# Side-chain swaps in a minibinder against ribosomal RNA large subunit methyltransferase H

Target, from Gammaproteobacteria: MRISLISAANRMPDWVNSAVKDYQQRLGKDIQLQIVDIPLNKRGKNANITKFMEKEGQLMLRAAKSSDHLIALDVKGTRLSTEKMSAKFNDFLHQGVNIALLMGGPEGLSEQCKQACKTHWSLSDLTLPHPLARVLVTEQIYRCWSILHGHPYHK

Starting binder, 87 residues: GFEENVKLIRLIVRFLIHLGELSEALDKKDEKAFKKTAKKAKSYFDEAKKELKKVKNSELKKMAKKTLKKGSKEFKKLEKKFKKLFS

Backbone model:
């Protein structure tokens, strides 16, 4: 199964990317995590935030494959236990379904992205800085994988 | 250094994950799971604070301090809810 983490985000520091890559490399052959970044438009003093969000969102949707199951990552989404999230990943594996996780910029996901995503998940009750959110998402994917394979990491 | 930065962000992430598990344990009214998870969350929080002292990157320090402060407030809130539920 392919999971694409599609983010509206600026370049991350190397230590963030290293933390993400470490989890990414620990995943077994049955889950392939891909990181796809959509550059943010600069939010200047007179920036039209709605237009920037719409443009970034269109690029995010184009980065997803037409057959992907789209999941919006949103603090207002459904909060799932790690066990329930792992069970849903297992269902997607058995269905042969690939996943695109959409993570918005500073203002969140555009309405177009939210409407395109039939599934909306929350991975934290806290609004997090993007560097932490990125590492959190990748850790959660690995934690779900460890549950599916009985690996002691999840404990 | 680079190594300390990676270690700190991982510790913060683990702390945040266990806060979510605490909230879930409260929703399920699972006293045993809450107590076990709270010990883990406290350990990761304490380790993160210790590792934060070693980090020199100012941007990371600022982000970490802010996040740990928010997380600590949430942890205390969850502990108060736990005591109220099981008192």

The site combines a nonpolar stretch of the target (W15, A19, L126, L128, P129, P131, L132, V135, L136) with charged residues such as D22, R79, D125 and E139. The binder faces it with helices 1 and 3. All structures and binding effects here are computed, and none is measured. Each mutant carries a binder swap and is compared with the template, the best design so far.

## V6F

Binder V6, in helix 1, rests against target W15 and A19. With phenylalanine there, predicted binding is reduced. F6 keeps A19 but loses W15, as does binder N5, so the ring may be too bulky.

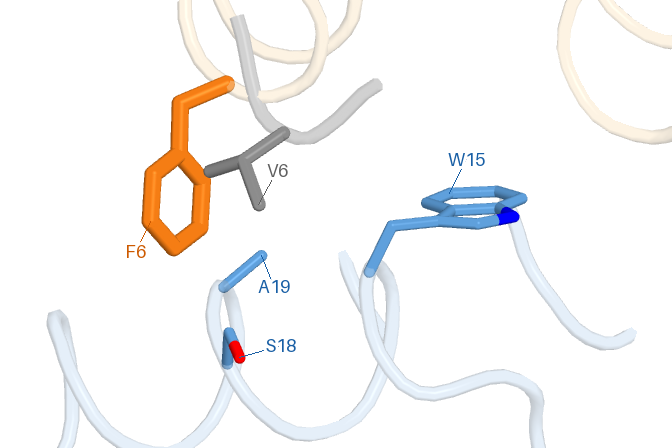
V6F beside target W15, S18 and A19, with the old side chain gray, the new one orange and target residues blue. These views use one predicted model apiece and draw its polar contacts as dashes; some don't hold up in repeat predictions, and the text doesn't count them.

## V6P

Proline replaces the same valine, next to target W15 and A19. The mutant is inferior by the score. P6 makes no lasting target contact, and proline, lacking a backbone NH, may also disturb the helix.

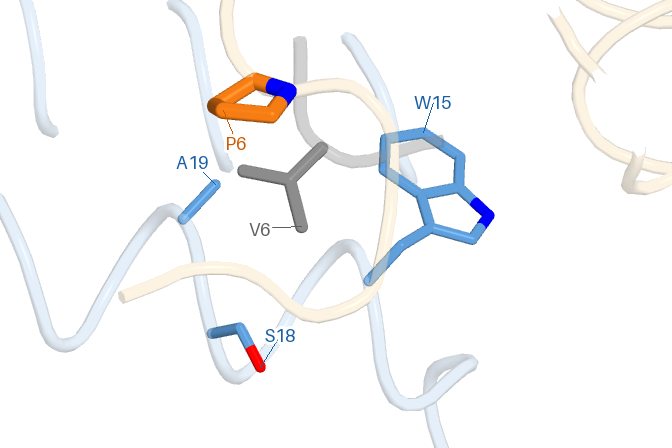
V6P with target W15, S18 and A19.

## I9Y

Binder I9, in helix 1, lies among target W15, L132 and V135. Tyrosine brings a predicted loss. It trades L132 for A19, while binder F2 and N5 lose W15, suggesting that the ring crowds its neighbors.

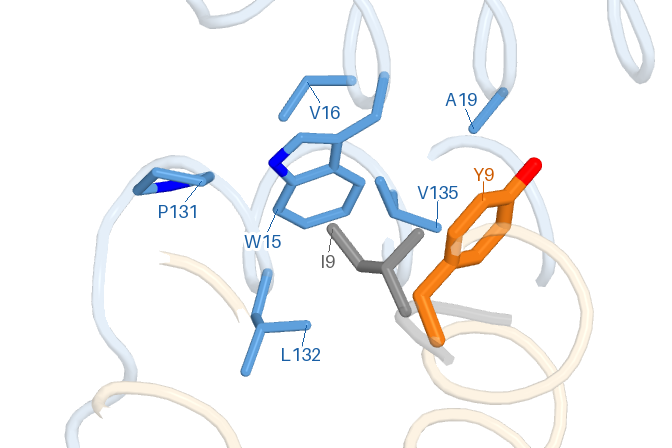
I9Y with target W15, A19, L132 and V135.

## M63L

From helix 3, binder M63 reaches target P129, P131 and L132. The leucine mutant is less likely to bind, by the model. L63 misses P131, probably because it lacks methionine's reach and flexibility.

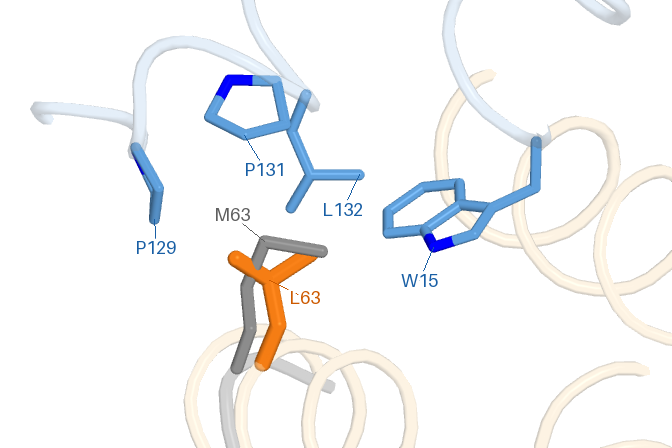
M63L with target P129, P131 and L132.

## I17M

Binder I17, in helix 1, meets target L136, Q140 and R143. Methionine causes a large predicted loss. The binder can no longer be placed reliably, so contacts offer no explanation; isoleucine's rigid, branched shape may matter.

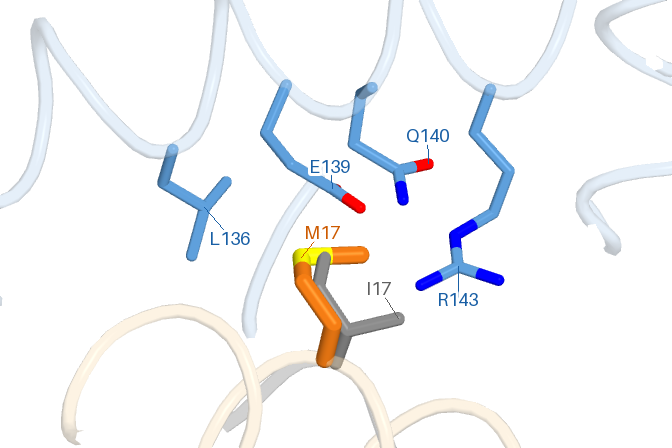
I17M with target L136, Q140 and R143.

## V6A

Alanine shortens binder V6, which touches target W15 and A19. Predicted binding is reduced. A6 holds neither contact, despite new polar bonds from binder S23 and D27 to target R79. With the phenylalanine and proline mutants, this suggests that valine's size and shape suit the space.

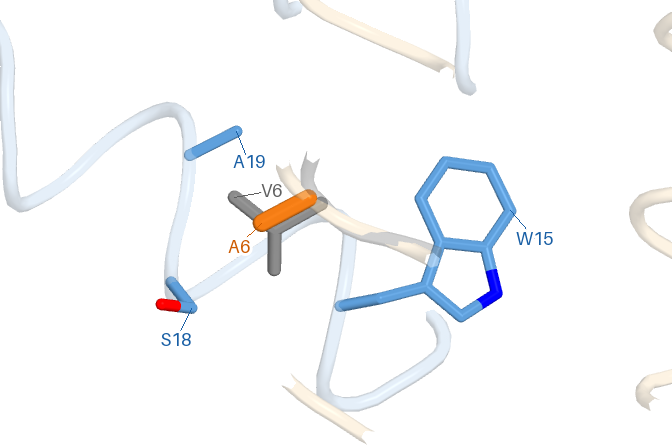
V6A with target W15, S18 and A19.

## E74L

Binder E74, in helix 3, sits near the like-charged target D125. Leucine yields a predicted gain, and this mutant becomes the template. L74 nestles against target L126, plausibly replacing repulsion with a hydrophobic contact.

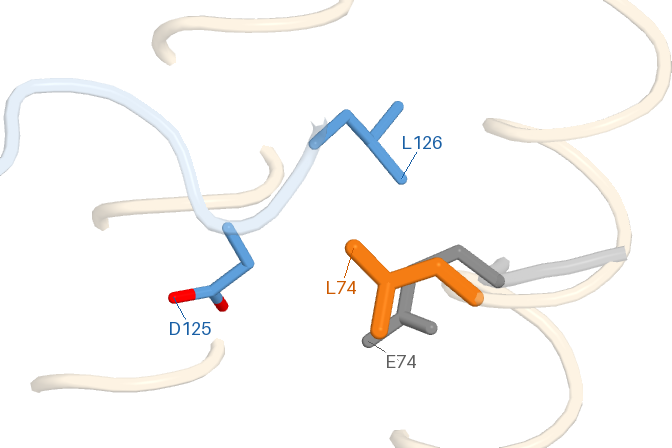
E74L with target D125 and L126.

## L60D

Binder L60, in helix 3, leans on target W15. By the score, aspartate is inferior. D60 still touches W15, but a carboxylate against the indole ring probably sheds water without compensation.

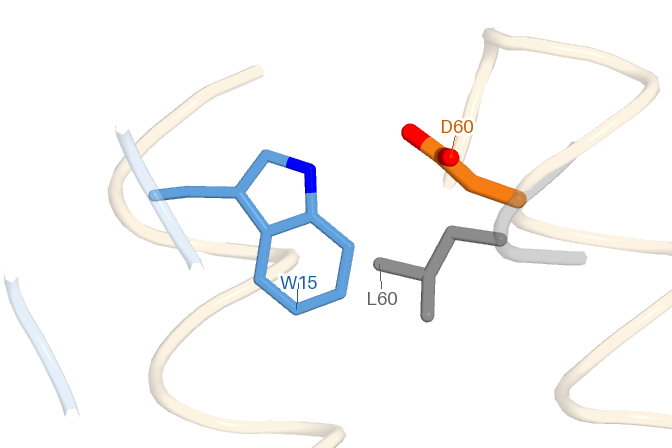
L60D with target W15.

## M63Y

Tyrosine replaces the binder methionine that spans target P129, P131 and L132. Predicted binding is greatly reduced. Y63 retains the prolines but loses L132. As with leucine, the new side chain covers only part of the patch, which seems to favor a flexible chain.

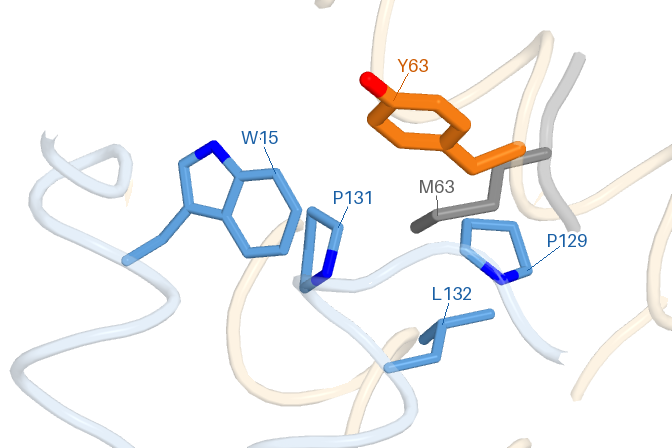
M63Y with target P129, P131 and L132.

## T67V

Binder T67, in helix 3, contacts target L132. The similarly sized valine gives a predicted loss. V67 keeps L132 and adds P129, so the contacts leave this result unexplained.

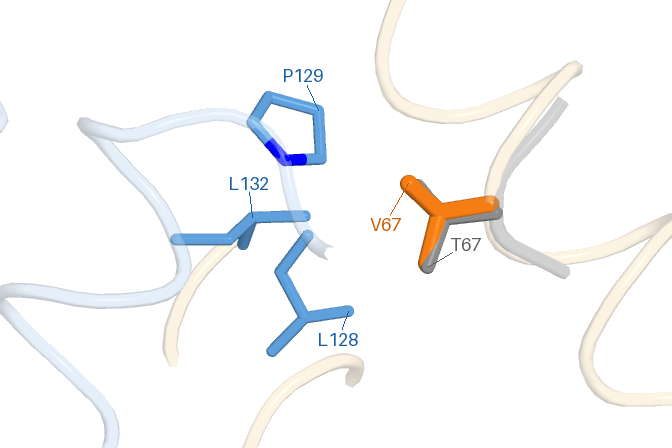
T67V with target P129 and L132.

## S23D

In the template, S23 of binder helix 1 touches target R79 and hydrogen-bonds to D125. Aspartate makes binding less likely, by the model. Both interactions vanish, and D23 puts a negative charge near D125, where it is presumably repelled.

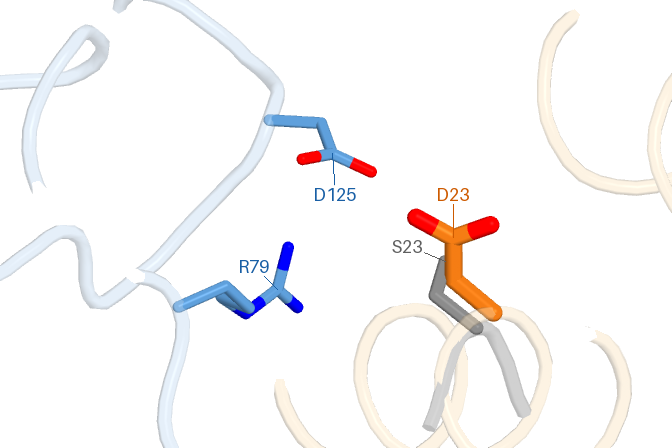
S23D with target R79 and D125.

## L16E

Binder L16, in helix 1, lies against target L128 and L136. The glutamate mutant is far inferior by the score. E16 retains only L128, and burying a charge among leucines is likely to be costly.

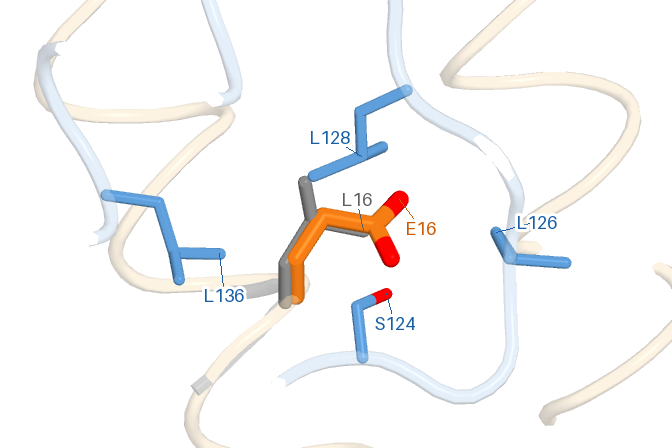
L16E with target L128 and L136.

## F2L

At the start of helix 1, binder F2 covers target D14, W15 and S18. With leucine, predicted binding is improved, and the swap joins E74L in the template. L2 gives up S18, while binder V6 regains a lapsed contact with A19 and M63 reaches W15. The smaller side chain may let its neighbors settle closer.

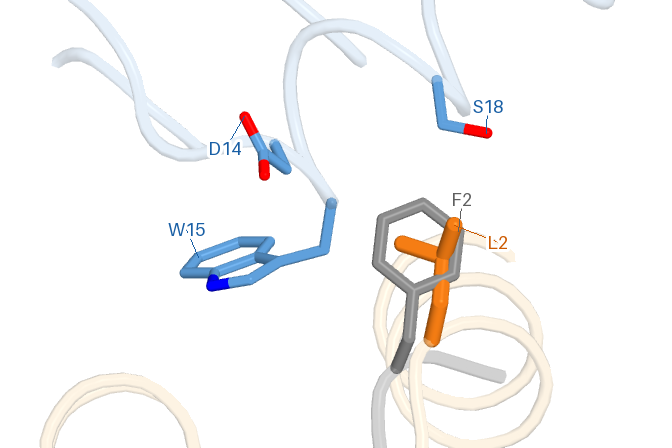
F2L with target D14, W15 and S18.

## R10Y

Binder R10, in helix 1, forms a salt bridge with target D22 and touches Y23, though it lies near the positive R26. Tyrosine produces a predicted loss. Y10 contacts A19 and Y23 and hydrogen-bonds to D22, while binder V6 loses A19. The neutral bond probably cannot replace the ion pair.

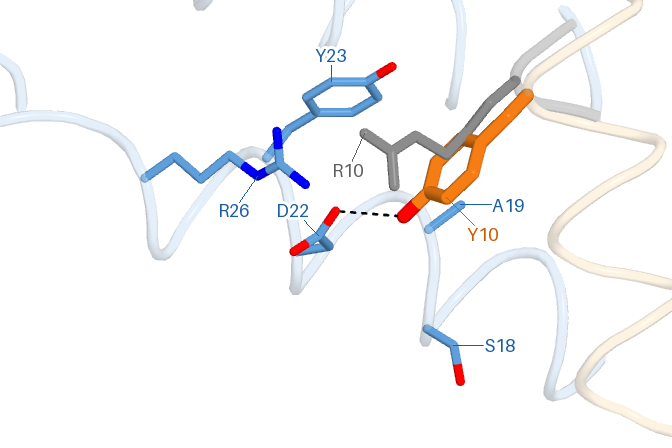
R10Y with target A19, D22, Y23 and R26.

## N5D

Binder N5, in helix 1, borders target W15. Aspartate leaves predicted binding essentially unchanged, and the template keeps asparagine. D5 preserves the contact, suggesting that this position tolerates charge better than position 60 does.

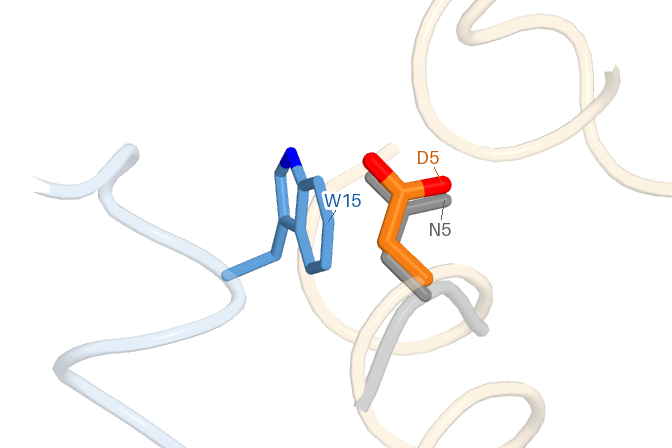
N5D with target W15.

## L16V

Valine shortens binder L16, which contacts target L128 and L136. This mutant is more likely to bind, by the model, and becomes the template. V16 keeps L136 and exchanges L128 for L126. Elsewhere, binder R14 gains a salt bridge to target E139, E21 hydrogen-bonds to T82, and S23 touches R79. A smaller side chain that stays nonpolar, unlike glutamate, may let the helix seat more snugly.

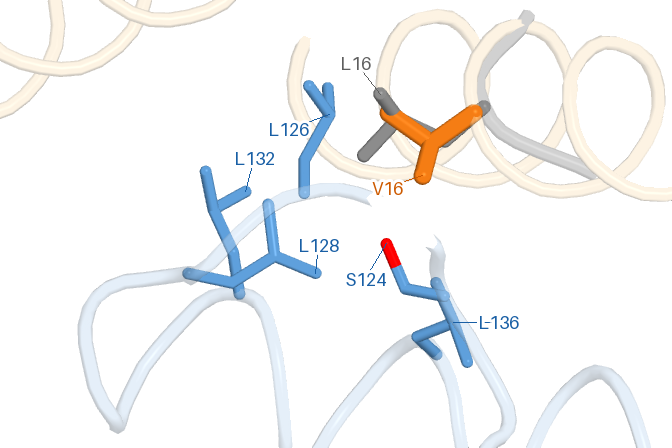
L16V with target L126, L128 and L136.

## E21N

Binder E21, in helix 1, now hydrogen-bonds to target T82. Asparagine is about level by the score and is not carried forward. N21 keeps that bond and adds one to the T82 backbone, while binder V6 loses A19. Hydrogen bonding here apparently needs no charge.

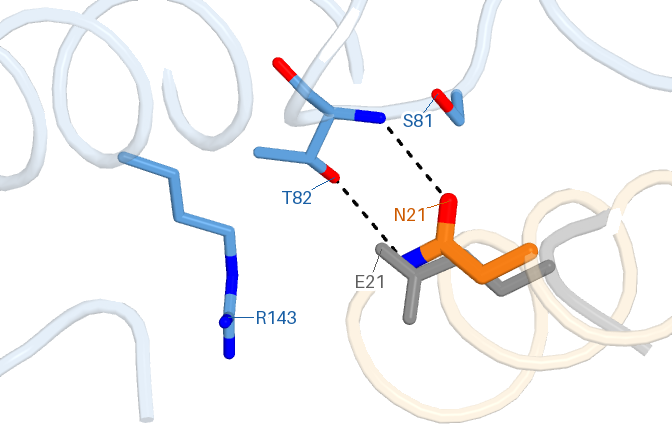
E21N with target S81 and T82.

## R10Y on the L16V template

In this template, binder R10 hydrogen-bonds to target Y23 as well as pairing with D22. Predicted binding is again reduced by tyrosine. Y10 makes the same contacts as before, and the interactions of binder R14, E21 and S23 that came with L16V disappear. Losing the D22 salt bridge is the likely common cause.

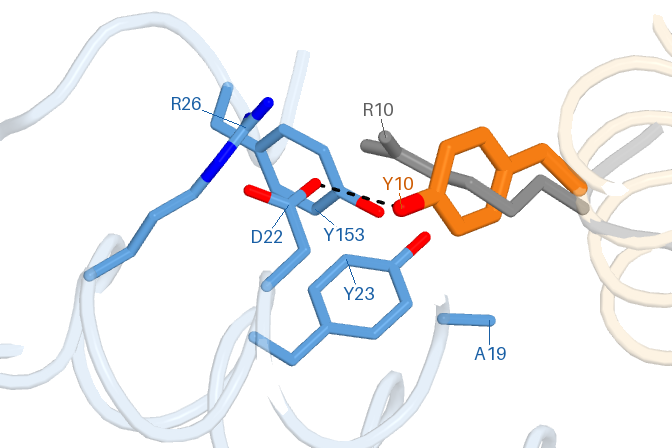
R10Y with target A19, D22, Y23 and R26.

## The final design and what the target favors

The best design, F2L+L16V+E74L, is far superior to the start by the score, and its interface is predicted with confidence.

Final binder: GLEENVKLIRLIVRFVIHLGELSEALDKKDEKAFKKTAKKAKSYFDEAKKELKKVKNSELKKMAKKTLKKGSKLFKKLEKKFKKLFS

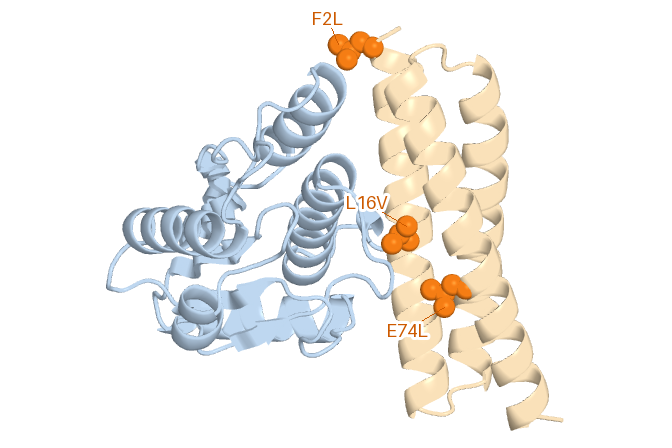
The final complex, with the target pale blue, the binder pale orange and side chains that differ from the start as orange spheres.

The predictions favor closely fitting aliphatic side chains at the center of the interface. Binder L2, V6, I9 and L60 surround target W15, and flexible M63 links it to P129, P131 and L132. Binder V16 and L74 meet target L126, while I17 lies against L136 and its polar neighbors. Binder I12 and V13 also contact the nonpolar stretch but are untested.

Around this core, the model prefers arginine at binder position 10, opposite target D22, serine at 23, beside D125, and threonine over valine at 67. Salt bridges from binder R14, E24 and D27 to target E139, K84 and R79 are present, though not tested individually. Position 5 accepts asparagine or aspartate, and position 21 glutamate or asparagine.

The predictions argue against aromatic rings at binder positions 2, 6, 9, 10 and 63, and against acids at 16 and 60, which face nonpolar surface, or at 23 and 74, near target D125. They also disfavor alanine or proline at 6, and even the conservative swaps I17M and M63L.